# Fitting a minibinder to a CdiI immunity protein domain

A surface that mixes oily and charged groups poses a chemical problem: a binder gains by covering the oily parts, but pays for every polar group it takes out of water without supplying a partner. Our target, a bacterial CdiI immunity protein domain-containing protein, has such a site, with aromatic rings and aspartates on its helices and arginines in a loop.

Target sequence: MSTQELERLIRKYYGYVGDLEGSGVEALDLLFVRDKIQRILDESTPESAIPHALYDRIFELDRWLWEEQESFLTVVGVEELQYARQQQGSRRSHWWWYLDELAAPPQPFAERQERLAQALAG

Starting minibinder, 91 residues: SKIDELIDEIEKMIDEAVEKNKDKVDEDEYKKFKKYMKLAKESGMPPLTKAVVLFVIQRNHANKVRSQGVDMKEIMKKLKILDKLIDEAAN

Here is the predicted structure of the unmutated complex.
Amino acid sequence: MSTQELERLIRKYYGYVGDLEGSGVEALDLLFVRDKIQRILDESTPESAIPHALYDRIFELDRWLWEEQESFLTVVGVEELQYARQQQGSRRSHWWWYLDELAAPPQPFAERQERLAQALAG
Amino acid sequence: SKIDELIDEIEKMIDEAVEKNKDKVDEDEYKKFKKYMKLAKESGMPPLTKAVVLFVIQRNHANKVRSQGVDMKEIMKKLKILDKLIDEAAN
């Protein structure tokens, strides 16, 4: 997996997060793009190190998606997200598949949501 | 719990790796890592959500440290185990 492929995926991620007024299909593709990005990160080694700047770009987009989670959920719909997540068998560590749970905790914790967003953006 | 114990073990390993590699590691990013770990641990989040958040904080920081030329092989192995434990607890 090359740095060129990662850069291409990052550009797609940026485009999707910046245009959450599209169809639910495009918003779901955002999640698949982020899955592919994570696979590249997980498979990296010291011999195939990913540039620090690309980690910075990915994590800043993650923060942006987190900030836009209500727009994302509006476009996709909570039921459609839940169905697609179930079909994928997505792990909870792939938090982007679980925005419906993170955005609406059992109790109203708006301050905690802001701190969670900051923590995930790390 | 086993998840909590592994989270603490991984944090200690990251702390030691950073200490041994101060010349390579971004100090501001490490300070943010410690701040976010503390904030997440002290949150009132449900236990499974908290574990996911802590895992993501650790994985993100470990990836950044690795990108700076630090050997993080054992830490990444532990993170894979933690991921599996969290996933098992969710099912």

Every structure and outcome here comes from computer prediction, and nothing has been measured in a laboratory. Each round makes a mutation in the template, meaning the best design so far, and a mutation is carried forward only if it improves predicted binding.

## Round 1: K64F

Lys64, on binder helix 3, lies against the target's His52 and Phe59, forms a salt bridge with Asp56 and hydrogen-bonds to the Gly122 backbone. For the K64F variant, we'd expect binding to be far weaker than the template's. No reliable pose emerges, so any explanation is an inference: a phenyl ring offers packing, but cannot replace the charge.

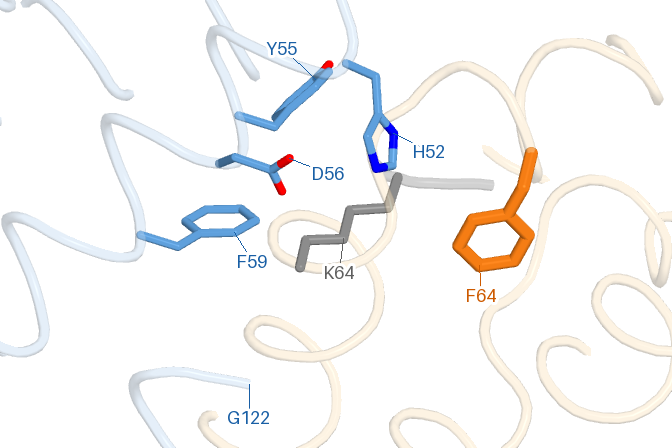
K64F laid onto the template's pose, with the old side chain in gray, the new one in orange, and target His52, Tyr55, Asp56, Phe59 and Gly122 in blue. The close-ups each come from a single predicted structure, whose polar contacts are dashed; the text goes by what most predictions agree on, which may be fewer bonds.

## Round 2: K64S

The same lysine, partner of target Asp56, now becomes a small polar serine. With the template as the baseline, K64S sharply lowers predicted affinity. The binder's placement is again uncertain. Since both a ring and a hydroxyl fall short, the position probably needs lysine's reach and positive charge.

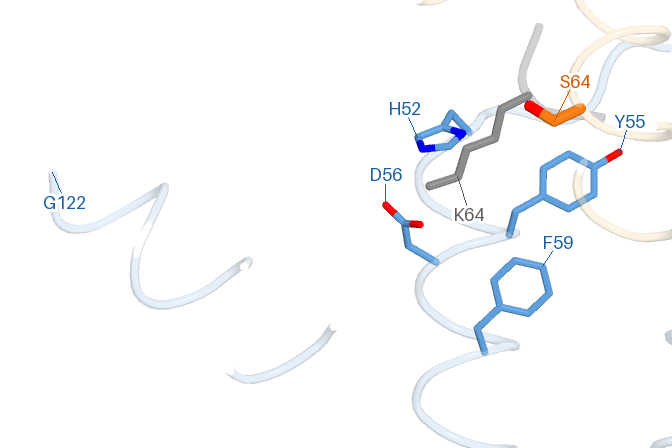
K64S with target His52, Tyr55, Asp56, Phe59 and Gly122.

## Round 3: R59S

Arg59, on binder helix 3, rests against target Gln38 and hydrogen-bonds to the backbone of target Ser93. The computed binding call for R59S is a large loss. The new contacts cannot be read, but serine is presumably too short to span these partners.

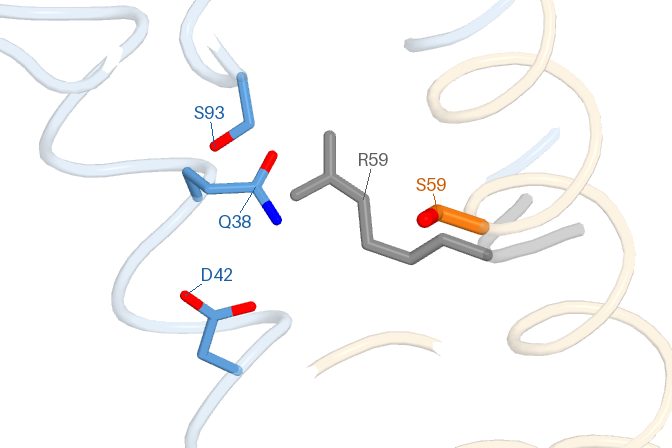
R59S with target Gln38, Asp42 and Ser93.

## Round 4: E29L

Glu29, on binder helix 2, hydrogen-bonds to target His52 while sitting near the like charge of target Asp56. Set against the template, E29L is predicted to bind far less well, and it has no dependable pose. Leucine removes any repulsion, but giving up the polar link to the histidine may cost more.

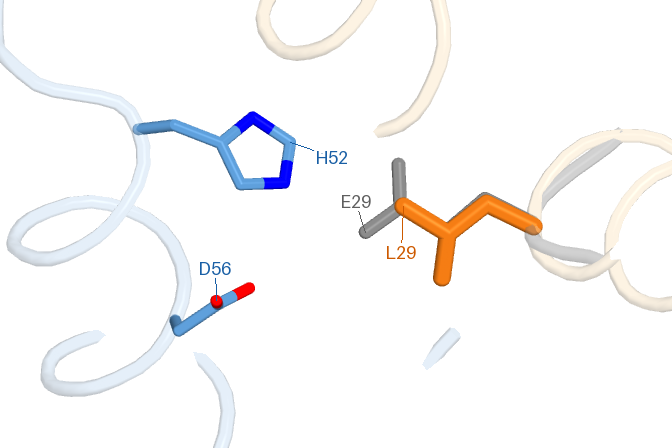
E29L laid onto the template's pose, beside target His52 and Asp56.

## Round 5: D83Y

Asp83, on binder helix 4, lies against target Arg91 in a salt bridge and hydrogen-bonds to target Ser93. Here's the takeaway for D83Y: predicted binding deteriorates severely. The complex is left poorly defined. Tyrosine is neutral and bulky, so it probably forfeits the charge pairing and may crowd the loop.

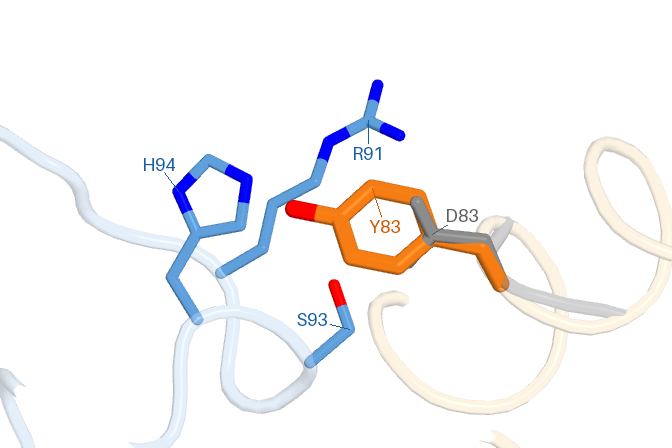
D83Y overlaid on the template's pose, near target Arg91, Ser93 and His94.

## Round 6: D83E

This mutation lengthens binder Asp83, the partner of target Arg91 and Ser93, by a single carbon. For D83E, we'd expect binding on par with the template's.

Glu83 keeps the salt bridge, loses the Ser93 bond and approaches the like charge of target Asp42. The pose shifts: binder Tyr36 now hydrogen-bonds to target Arg63 and binder Leu39 meets target Pro106, while binder Glu29 releases target His52. These trades may cancel. Compared with tyrosine, glutamate suggests that charge matters more here than exact length. The template keeps Asp83.

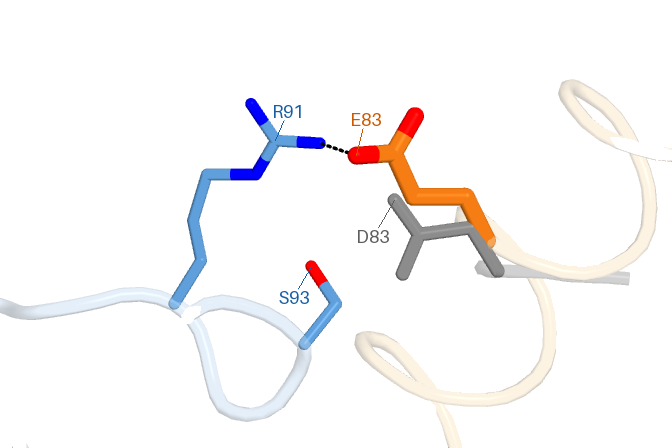
D83E with target Arg91 and Ser93.

## Round 7: N63E

Asn63, on binder helix 3, touches target Tyr55. Relative to the template, N63E greatly lowers modelled affinity. No trustworthy arrangement is available to inspect, but a carboxylate plausibly suits this partly hydrophobic patch poorly, since charges are expensive to remove from water.

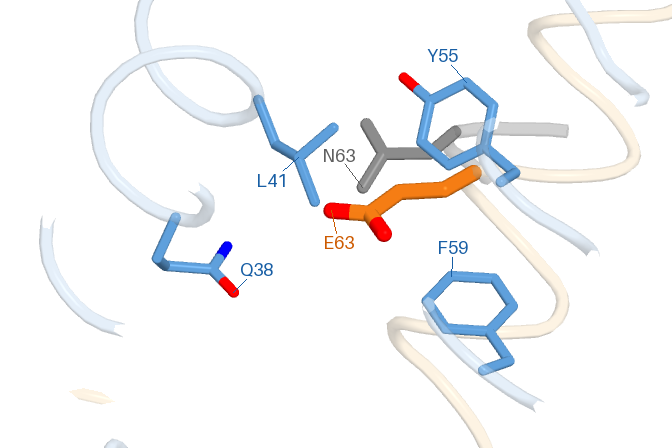
N63E with target Gln38, Leu41, Tyr55 and Phe59.

## Round 8: D87P

Asp87, on binder helix 4, leans on target Arg91. The predicted call for D87P is a heavy loss of binding, with no settled pose. Proline lacks the backbone amide hydrogen that a helix uses, so it likely distorts the segment facing the target's arginine loop.

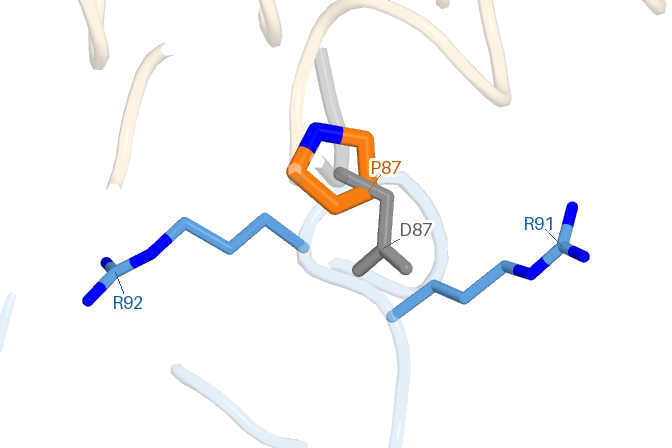
D87P placed on the template's pose, beside target Arg91 and Arg92.

## Round 9: N60M

Asn60, on binder helix 3, contacts target Phe59 and hydrogen-bonds to the backbone of target Leu120. When N60M is set against the template, its computed binding is far inferior. The geometry is unresolved. Methionine's side chain cannot donate a hydrogen bond, and its extra length may be hard to accommodate.

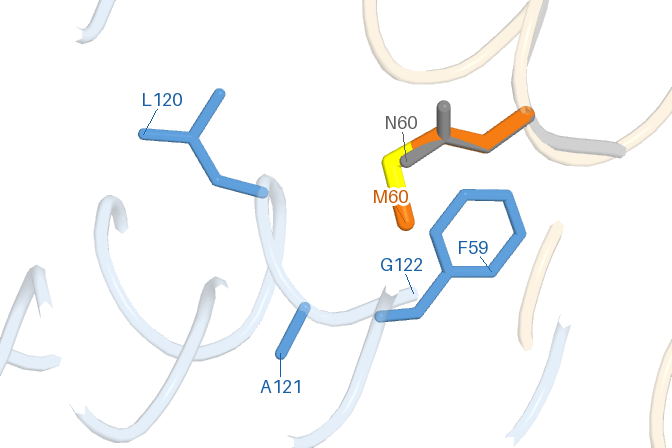
N60M laid onto the template's pose, with target Phe59, Leu120, Ala121 and Gly122.

## Round 10: E29Q

Binder Glu29, bonded to target His52 and close to target Asp56, becomes a neutral amide of similar shape. The takeaway for E29Q is that predicted binding falls steeply. The binder cannot be placed with confidence. Together with leucine, this suggests that the carboxylate itself is useful, despite the nearby like charge.

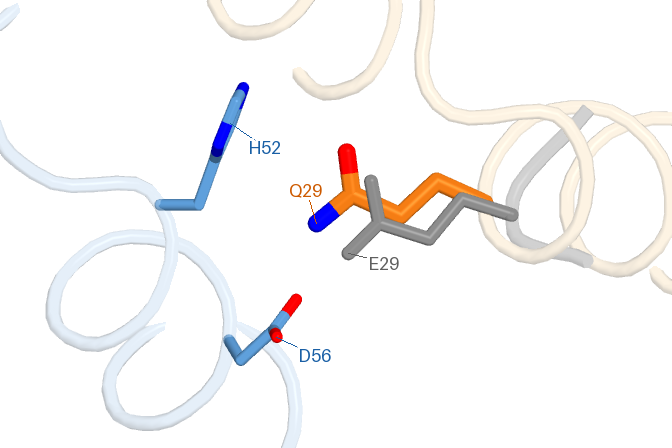
E29Q with target His52 and Asp56.

## Round 11: R59M

Binder Arg59, which reaches target Gln38 and Ser93, now becomes methionine. For R59M, we'd expect much weaker binding than the template's. No clear docking is predicted. A long chain rescues the position no more than serine does, which points to arginine's charged, hydrogen-bonding tip as the likely requirement.

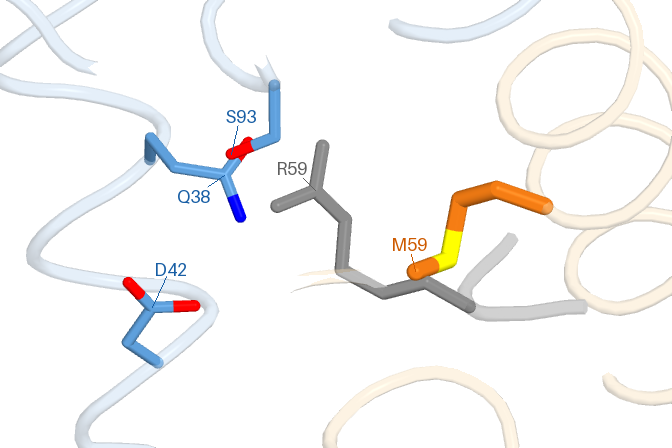
R59M with target Gln38, Asp42 and Ser93.

## Round 12: N60F

An aromatic ring replaces binder Asn60, the neighbor of target Phe59 and Leu120. With the template as the baseline, N60F lowers predicted affinity, though less drastically than N60M. The pose is too uncertain to show whether the rings meet. Both results fit a preference for a compact polar residue.

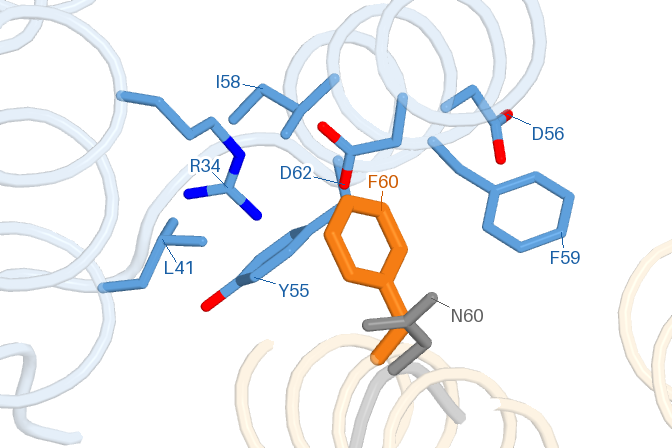
N60F with target residues including Leu41, Tyr55, Asp56 and Phe59.

## Round 13: V52Q

Val52, on binder helix 3, sits against target Arg92. The computed call for V52Q is a large loss of binding, without a reliable pose. Arginine has a hydrocarbon stem as well as a charge, and a small nonpolar valine may fit against it better than a flexible amide does.

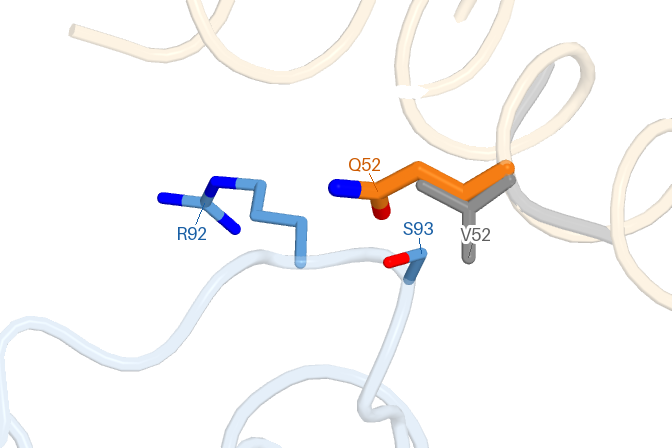
V52Q overlaid on the template's pose, near target Arg92 and Ser93.

## Round 14: P46Y

Pro46 lies in a binder loop and makes no consistent contact with the target. Set against the template, P46Y is far inferior in modelled binding, and its placement is unclear. Contacts do not explain this result. Perhaps proline's rigidity helps shape the loop leading into helix 3.

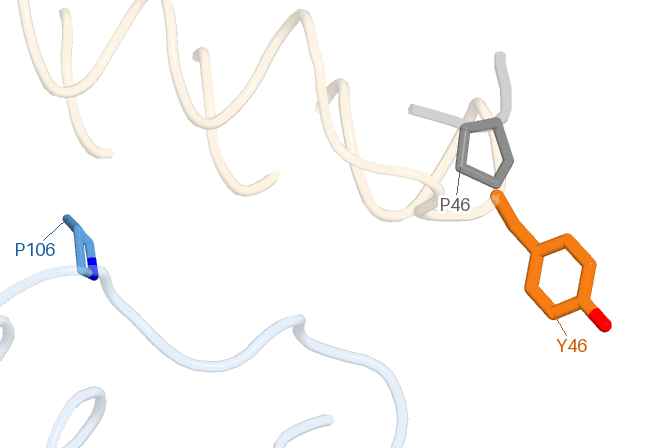
P46Y with target Pro106.

## Round 15: F55S

Phe55, on binder helix 3, lies over target Ser93. Here's the takeaway for F55S: expected binding deteriorates badly. There is no well-defined complex to examine, but exchanging a large ring for serine probably leaves a gap beside the target loop.

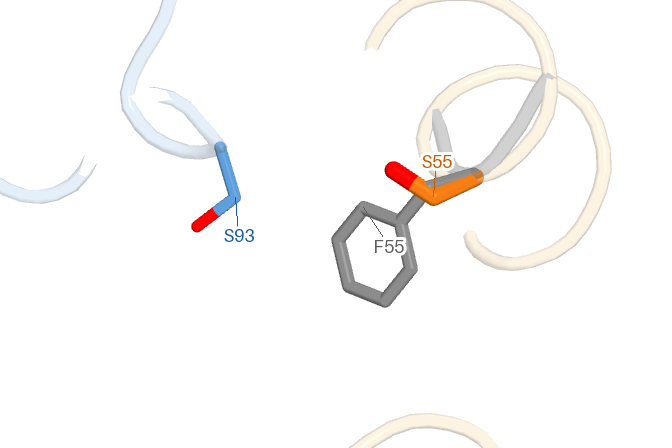
F55S placed on the template's pose, beside target Ser93.

## Round 16: N63Y

We return to binder Asn63, which touches target Tyr55, and make it a tyrosine. For N63Y, we'd expect binding to be far stronger than the template's.

Tyr63 nestles against target Leu41 and Tyr55, and hydrogen-bonds to target Asp42 and the Leu41 backbone. The pose shifts, bringing binder Arg66 against target Thr45, while binder Tyr36 and Met45 lose contacts near the target's C-terminus. Tyrosine seems to answer both demands of this patch, with a ring for the nonpolar surface and a hydroxyl for the polar groups. The nearby Asp42 could also explain why glutamate fares poorly here. N63Y becomes part of the template.

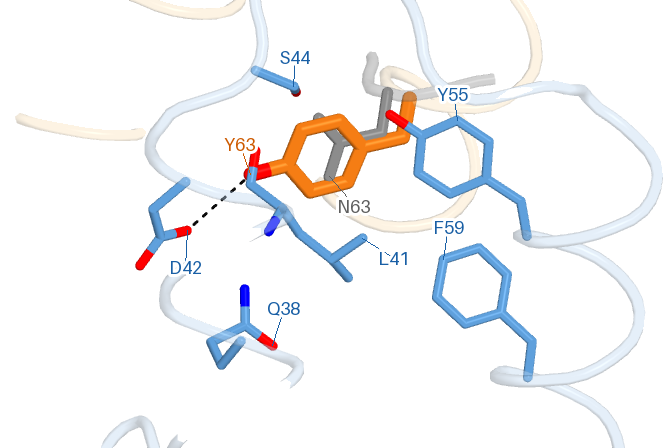
N63Y with target Gln38, Leu41, Asp42, Ser44, Tyr55 and Phe59.

## Round 17: D87Q

In the new template, binder Asp87 both touches target Arg91 and forms a salt bridge with it. Against this baseline, D87Q raises predicted affinity.

Gln87 still rests on Arg91, and it hydrogen-bonds to the backbone of target Arg92. Elsewhere, binder Tyr63 trades its bond to the target's Leu41 backbone for one to target Gln38. The longer, neutral amide apparently reaches a backbone partner worth more than the salt bridge, although the other adjustments may contribute. The template now carries N63Y+D87Q.

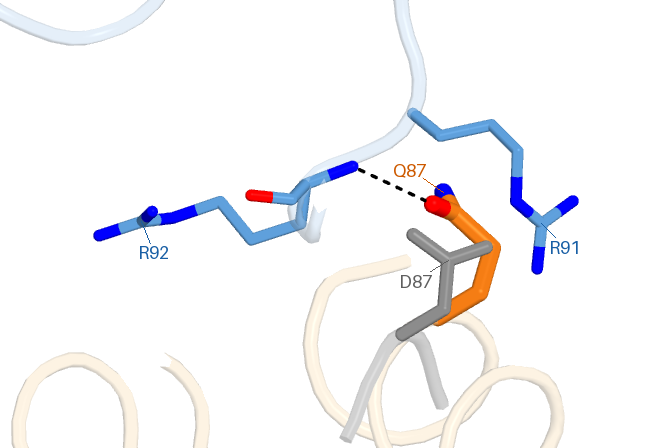
D87Q with target Arg91 and Arg92.

## Round 18: T49N

Thr49, on binder helix 3, hydrogen-bonds to target Arg92. The predicted binding call for T49N is no appreciable change. Asn49 keeps that bond and adds another to the backbone of target Glu101, while binder Arg66 meets target Pro46. A new hydrogen bond may merely replace one with water, bringing little net benefit. The template keeps Thr49.

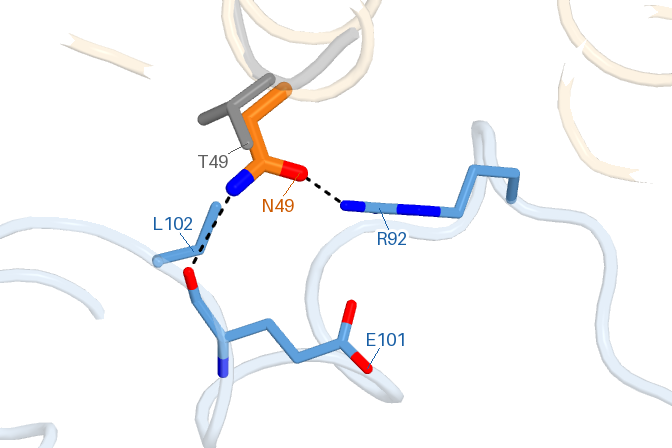
T49N with target Arg92, Glu101 and Leu102.

## Round 19: Q87W

Tryptophan replaces binder Gln87, which touches target Arg91 and bonds to the Arg92 backbone. Compared with the template, Q87W shows far inferior computed binding. Trp87 still contacts Arg91, but the backbone bond disappears and binder Ile86 loses touch with target Arg92. The bulky ring probably keeps helix 4 from seating closely on the loop, and Gln87 stays.

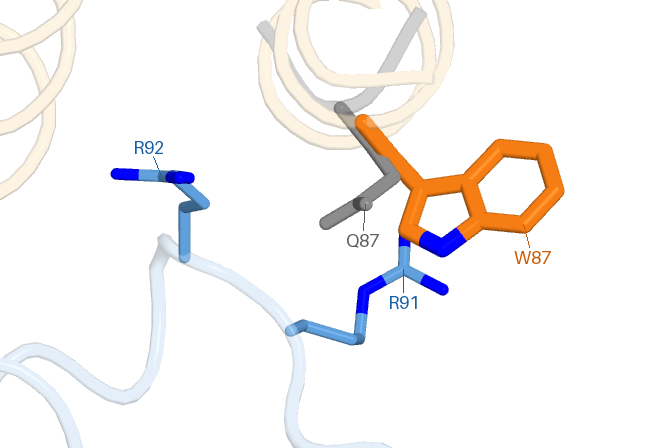
Q87W with target Arg91 and Arg92.

## The resulting design: N63Y+D87Q

The best design of the series carries N63Y+D87Q and is predicted to bind far better than the starting design, in a confidently modelled pose.

Final sequence: SKIDELIDEIEKMIDEAVEKNKDKVDEDEYKKFKKYMKLAKESGMPPLTKAVVLFVIQRNHAYKVRSQGVDMKEIMKKLKILDKLIQEAAN

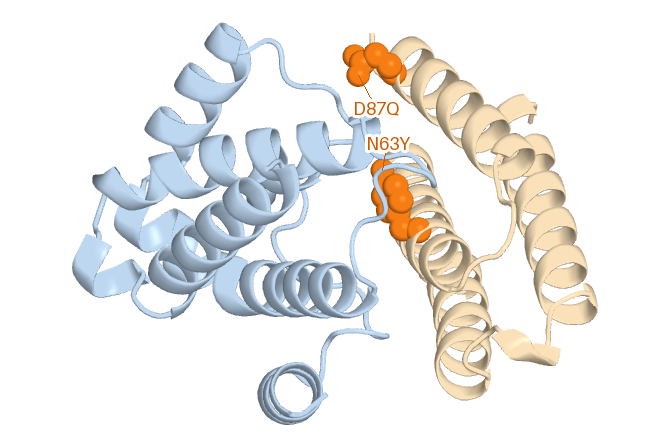
The whole final complex, with the target in pale blue, the binder in pale orange, and the mutated binder side chains Tyr63 and Gln87 as orange spheres.

## What this target wants from a binder

The predictions favor an interface built around binder helix 3. Position 63 does best with tyrosine, whose ring meets target Leu41, Tyr55 and Phe59 while its hydroxyl bonds to target Gln38 and Asp42. Long, positive side chains are favored nearby: in the final model, binder Arg59 pairs with target Asp42, and binder Lys64 with target Asp56. The binder's nonpolar Val52 and Phe55 and its compact, polar Asn60 outperform the replacements tried.

On binder helix 4, the predictions favor an acid at position 83, either aspartate or glutamate, facing target Arg91, and a glutamine at 87 that reaches the backbone of target Arg92. They also favor keeping binder Glu29 beside target His52, and binder Pro46 in its loop. Binder position 49 accepts threonine or asparagine.

Within the binder, they argue against removing the charges at 29, 59, 64 or 83, placing an acid at 63, putting a large hydrophobic residue at 60, making 52 or 55 polar, and introducing proline or tryptophan at 87.